The surface our binder covers lies on bacterial thioredoxin, a small redox protein. It runs from a pair of helices, across a loop and onto a strand, mixing oily side chains with charged ones. The binder is a nanobody of 122 residues.

Here is the target: MSEDSATVAVTDDSFSTDVLGSSKPVLVDFWATWCGPCKMVAPVLEEIAAEKGDQLTVAKIDVDVDANPATARDFQVVSIPTMILFKDGAPVKRIVGAKGKAALLRELSDAL

And here is the starting design: QVQLVESGGALVQPGGSLRLSCAASGFTSDNYAMRWYRQAPGKEREWVAGILSIGGGTSYEDSVEGRFTISRDDARNTVYLQMNSLKPEDTAVYYCTKVDFDGDFTNIEEYWGQGTQVTVSS

Structure prediction before any mutation:
Amino acid sequence: MSEDSATVAVTDDSFSTDVLGSSKPVLVDFWATWCGPCKMVAPVLEEIAAEKGDQLTVAKIDVDVDANPATARDFQVVSIPTMILFKDGAPVKRIVGAKGKAALLRELSDAL
Amino acid sequence: QVQLVESGGALVQPGGSLRLSCAASGFTSDNYAMRWYRQAPGKEREWVAGILSIGGGTSYEDSVEGRFTISRDDARNTVYLQMNSLKPEDTAVYYCTKVDFDGDFTNIEEYWGQGTQVTVSS
């Protein structure tokens, strides 16, 4: 959420435009402030966003309590962190749980 | 088993409107996306618009947003692309696609129609 972040914040209202309508694949991180493992993943996502910005957008959607309930429900996000890769208006890969940078890049490599 | 048949392509003048249809048969999943792609001669195929089965979310490529509208009629298993304010740059073969996926996105099946020609010319 900071001005110096490479990731972008999205909401239920902006999801269609910023994720589904994106010209690049978008990796969406479903997170909440109370989620310890989400905090461990956040700096990894910032690194990936900074390094892969030409090929990929990294977005974050806050699902704390009722913050953005519709998107998590629509894509059956039942635990956090969960990351979903979207491409051409559709979900194409789900990554559940905190992962290191190398593991995330491996998961993403065959989808990019 | 899944078949997609596009129709509605025509020759139209700049500024005109056209509605494409994509009739689908053999639906096997409640979780799917329907999408439109287009390909001009000598160019790469590009995504144009999409609609999701759950939530009804729609999305558009930047150059068509505000001019094109994707919609669906579940009773007829048909997806539409309403194209307004057409430009010569919209000339292409338009393809309808359907992507069926399961909840964890490990079993993804993609289907394509034969395409329908849209020509925007004076």

Every structure and binding effect I describe is a prediction, so please take none as an experimental finding. Numbering is sequential along each chain and follows no antibody scheme.

At the outset, the binder's R35, Y37 and W47 gather around target D88. CDR2 lies against the helices, and CDR3 follows the target strand from P91 to R94. Each variant is made from the running best and compared with it.

We begin in CDR3 with F to L at position 105, where the phenylalanine rests against target I84, P91, K93 and R94. The predicted effect on binding is an increase, and this becomes the running best. Leucine lets go of I84 and keeps the others. Perhaps it fits more easily here, but the contacts alone don't explain the gain.

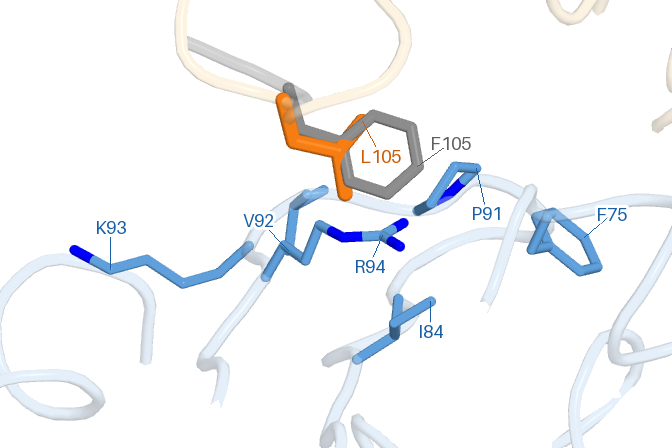
F to L at position 105 near target I84, P91, K93 and R94, with the old side chain gray, the new one orange and target residues blue. Here and below, any dashes link polar atoms that lie close in one sampled model; the text counts only contacts that most of the models share.

Next come A to L at position 33, in CDR1, and L to F at position 105. The alanine grazes target G89 and A90, while the leucine meets P91, K93 and R94. What follows for predicted binding is severe impairment. This variant cannot be placed reliably on the target. Since the starting design accommodates F105, I suspect crowding at 33, though that change isn't isolated.

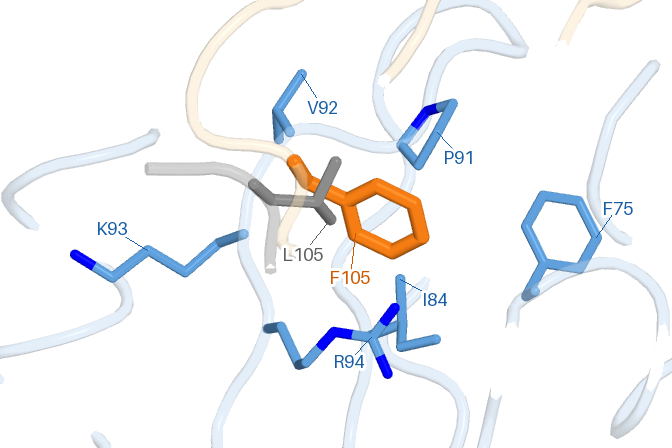
L to F at position 105, beside target I84 and the strand from P91 to R94.

Now take V to L at position 99 and F to W at position 101, both in CDR3. The valine has no lasting contact, and the phenylalanine lies on target P91. Swap these in and we end up with a stronger predicted binder, so both carry forward. L99 brushes target A90 and P91, W101 stays on P91, and binder R35 gains a hydrogen bond to the backbone of target K87. The larger side chains may together fill the space around the proline better.

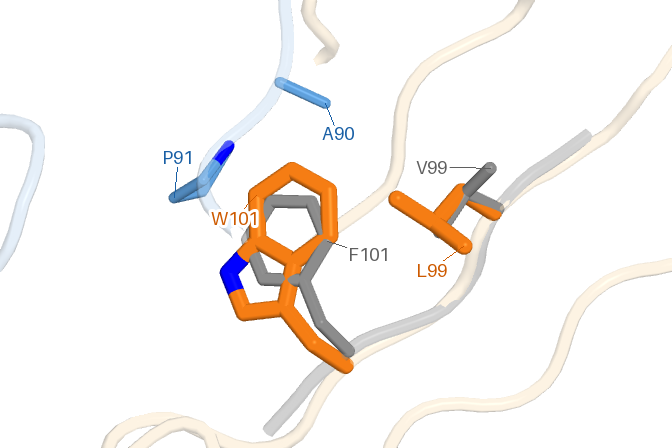
V to L at position 99 and F to W at position 101, with target A90 and P91.

Our next variant pairs G to Y at position 57, in CDR2, with L to F at position 105. The glycine has no regular partner, while the leucine touches target P91, K93 and R94. The predicted direction for binding is upward, and this is our new running best.

Y57 lies against target F15, L20, D74 and F75 and hydrogen-bonds to D74, while F105 regains I84. Binder L52 trades target L20 for A90, binder I54 picks up F75, and binder T58 loses its backbone bond to S16. Tyrosine plausibly suits this oily patch with its acidic rim, although the two changes share the result.

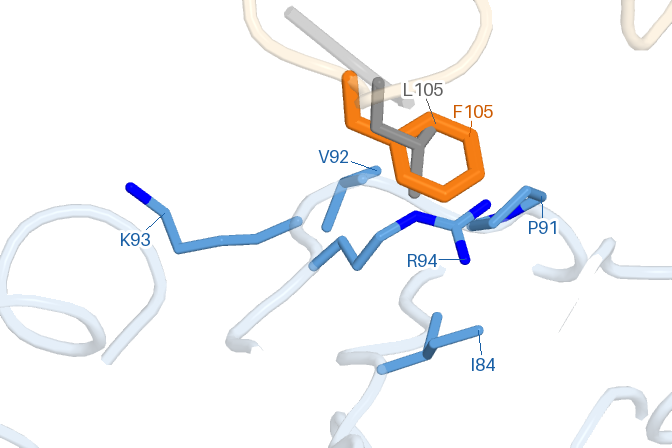
L to F at position 105, among target I84, P91, V92, K93 and R94.

Consider S to M at position 59 with G to Q at position 103. The serine sits against target L20, and the glycine's backbone bonds to target R94. Carrying both, the binder is predicted to be greatly impaired relative to the running best. M59 adds target G89, and Q103 adds Q76 while keeping its bond. But binder W47 loses G89 and binder Y57 loses F15, so the added bulk may displace useful packing.

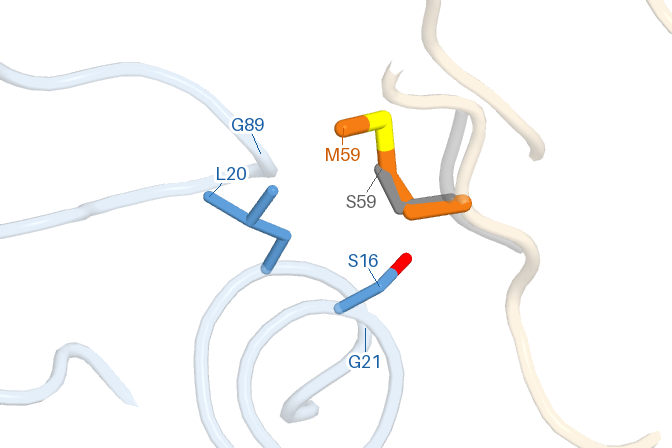
S to M at position 59, near target L20, G21 and G89.

Then we have I to F at position 54 and Y to N at position 57. The isoleucine touches target F75, and the tyrosine spans F15, L20, D74 and F75. The computed effect on binding is a large decrease. F54 reaches D74 as well as F75, but N57 only skims target S16, L20 and D74. Losing the tyrosine's ring and hydrogen bond is a likely cause, though F54 may contribute.

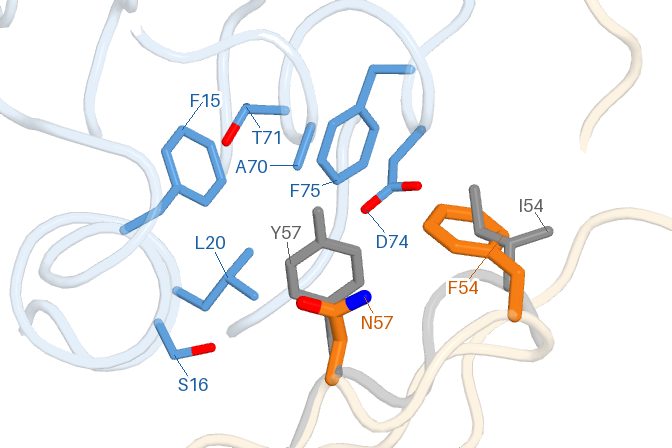
I to F at position 54 and Y to N at position 57, facing target F15, L20, D74 and F75.

What about S to G at position 59 with D to N at position 104? The serine contacts target L20, and the aspartate just reaches target R94. The expected consequence is impaired binding. G59 merely grazes target L20 and G21, and N104 holds no stable contact. Reduced packing, a looser backbone or lost attraction to the arginine could each matter.

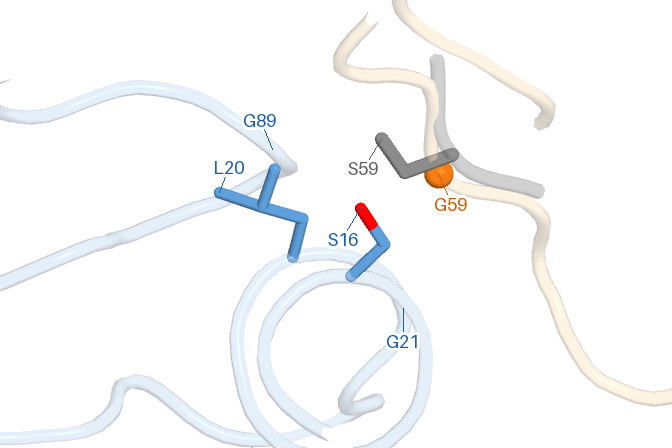
S to G at position 59, beside target L20 and G21.

Here are G to N at position 55 and S to Y at position 59. The glycine brushes target D74, and the serine leans on L20. With these in place, the binder ends up far weaker in the prediction. N55 settles against D74, while Y59 spreads over target L20, G21, D88 and G89 and bonds to D88's backbone. Meanwhile, binder R35 and W47 lose their bonds to the backbones of K87 and D88, respectively. The tyrosine seems to compete with its own neighbours.

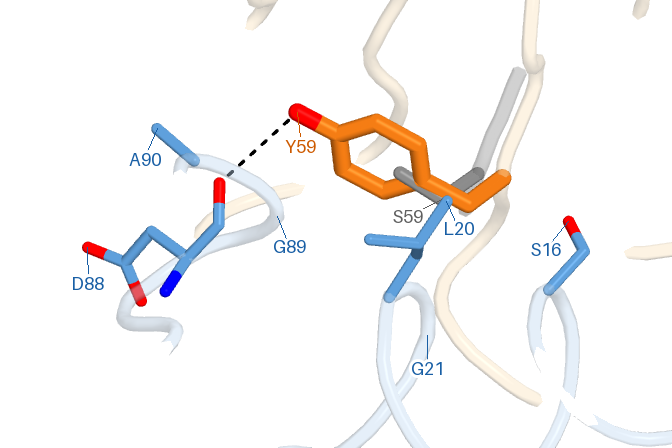
S to Y at position 59, with target L20, G21, D88 and G89.

Now a single change, S to F at position 59, again replaces the serine beside target L20. Predicted binding heads sharply downward. The ring touches target L20, G21 and G89, but those same bonds from binder R35 and W47 disappear, along with W47's packing against D88. Here position 59 alone is responsible, probably because bulk there disturbs the hold on the loop.

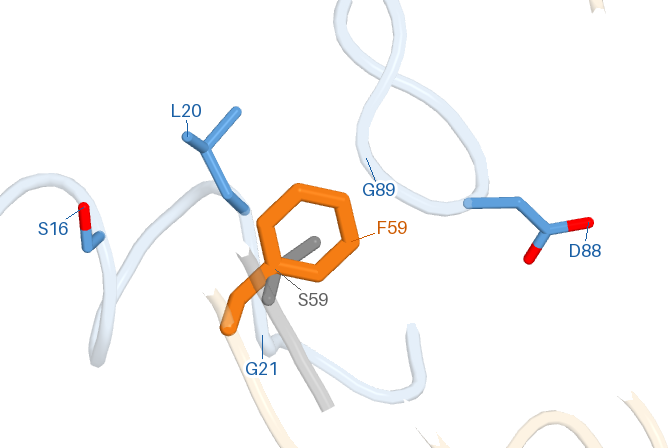
S to F at position 59, amid target L20, G21, D88 and G89.

Take Y to M at position 57, where the tyrosine covers target F15, L20 and F75 and bonds to D74. Carrying methionine, the binder is expected to bind less well than the running best. M57 keeps L20, D74 and F75 but loses F15 and the hydrogen bond. Binder L52 and T58 recover their earlier contacts, apparently without making up the difference.

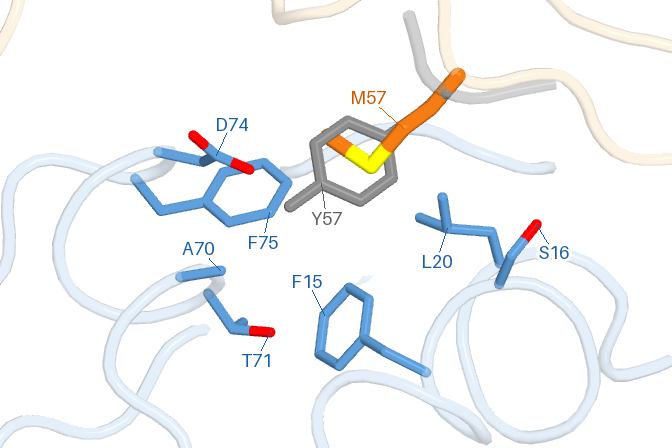
Y to M at position 57, against target F15, L20, D74 and F75.

Another variant combines Y to R at position 57 with W to F at position 101. The tyrosine occupies that helical patch, and the tryptophan covers target P91. The modelled effect on binding is a decrease. R57 forms a salt bridge with target D74 and retains L20, but loses F15 and F75. F101 still meets P91. A charge pair may be poor compensation for aromatic packing, though the smaller ring at 101 could also cost something.

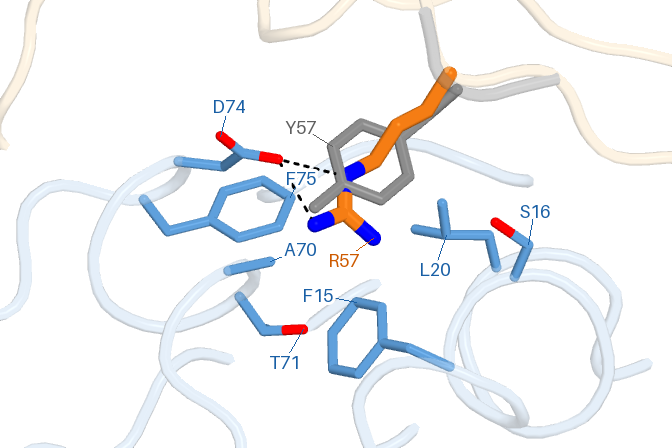
Y to R at position 57, near target F15, L20, D74 and F75.

Over in CDR1, we have R to H at position 35. The arginine lies against target D88 and bonds to the backbones of K87 and D88. What follows is a major predicted loss of binding. No dependable bound arrangement emerges, so I can only infer that histidine, shorter and mostly neutral, cannot replace arginine's reach and charge.

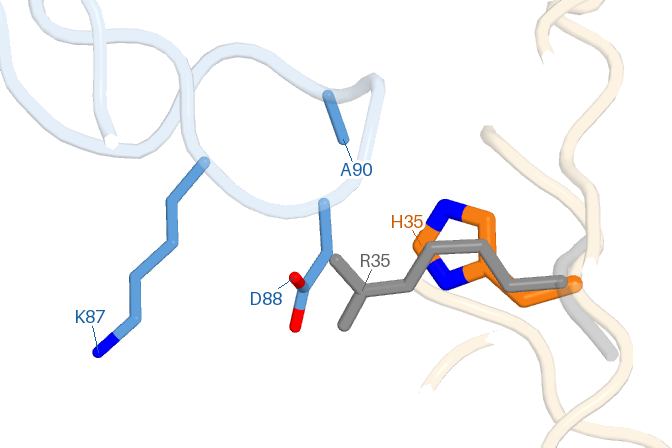
R to H at position 35, with target K87, D88 and A90.

In CDR2, consider L to Y at position 52 and S to D at position 59. The leucine touches target F75 and A90, and the serine touches L20. Put both in and we get a much weaker predicted binder. Its placement is too uncertain to read contacts from. Tyrosine might crowd the interface, or aspartate might repel target D88.

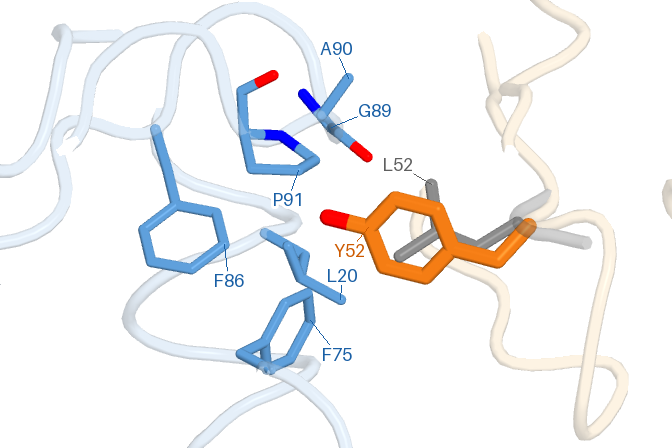
L to Y at position 52, with the variant laid onto the earlier design's pose near target L20, F75 and A90.

At the same sites, we have L to H at position 52 and S to F at position 59, again starting from contacts with target F75, A90 and L20. The computed direction for binding is steeply downward. H52 meets L20 and F75 and bonds to the backbone of target G89, while F59 meets L20 and G89. Binder R35 and W47 lose backbone bonds as they do with F59 alone, suggesting the same crowding.

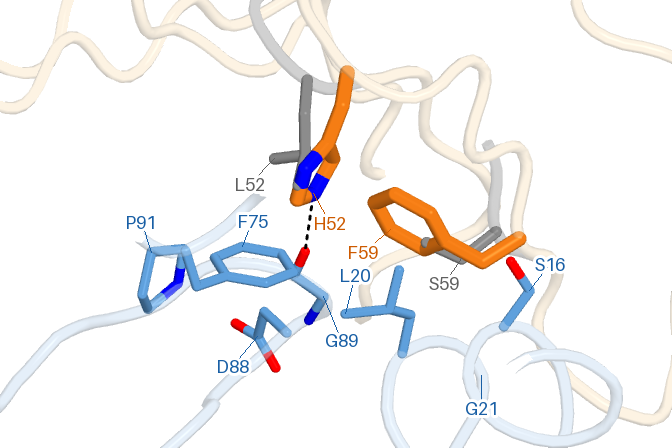
L to H at position 52 and S to F at position 59, near target L20, F75, D88 and G89.

Now pair Y to R at position 57 with I to S at position 108. The tyrosine lies across the helical patch, and the isoleucine rests on target V92. With these changes, the binder falls below the running best in predicted binding. R57 again bridges to target D74 while giving up F15 and F75, and S108 has no persistent contact. Both probably sacrifice hydrophobic burial.

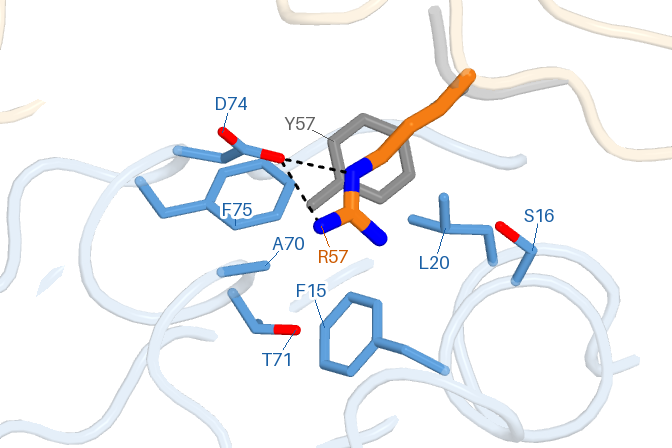
Y to R at position 57, facing target F15, L20, D74 and F75.

Then there is S to K at position 59 with F to T at position 105. The serine adjoins target L20, and the phenylalanine contacts I84, P91, K93 and R94. The predicted effect on binding is a large decrease. K59 bonds to the backbones of target L20 and S22 and presses against D88, while binder R35 loses its hold on K87 and D88. T105 has no steady partner. Either disruption could account for the drop.

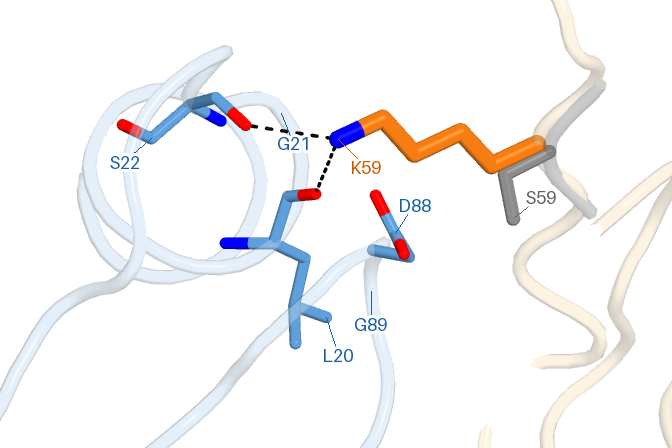
S to K at position 59, with the old binder laid onto the new pose near target L20, S22 and D88.

The best design overall therefore carries G to Y at position 57, V to L at position 99 and F to W at position 101, with phenylalanine back at 105. Its interface is confidently modelled, and it is predicted to bind far better than the start.

Here is its sequence: QVQLVESGGALVQPGGSLRLSCAASGFTSDNYAMRWYRQAPGKEREWVAGILSIGGYTSYEDSVEGRFTISRDDARNTVYLQMNSLKPEDTAVYYCTKLDWDGDFTNIEEYWGQGTQVTVSS

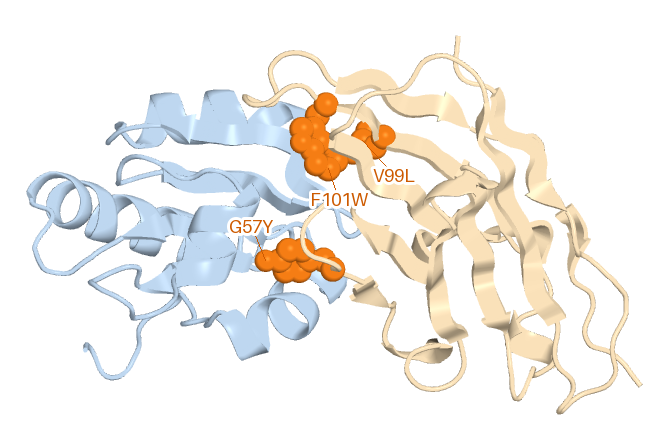
The whole final complex, with the target pale blue, the binder pale orange and side chains that differ from the start as orange spheres.

So what does this target want? At the centre, the predictions favor arginine at binder position 35, joining Y37 and W47 in hydrogen bonds around target D88. On the helices, they favor tyrosine at 57, offering both a ring and a hydroxyl, with oily L52 and I54 alongside. Along the strand, they favor hydrophobic side chains: the binder's L99 and W101 as a pair, I108, and leucine or phenylalanine at 105, where leucine wins the only direct comparison.

They also favor keeping serine at 59, since every variant replacing it fares worse. Avoid bulk there and probably at 33, and be wary of small polar residues at 57, 105 and 108. In these predictions, extra contacts don't pay when they loosen the hold on the target's D88 loop.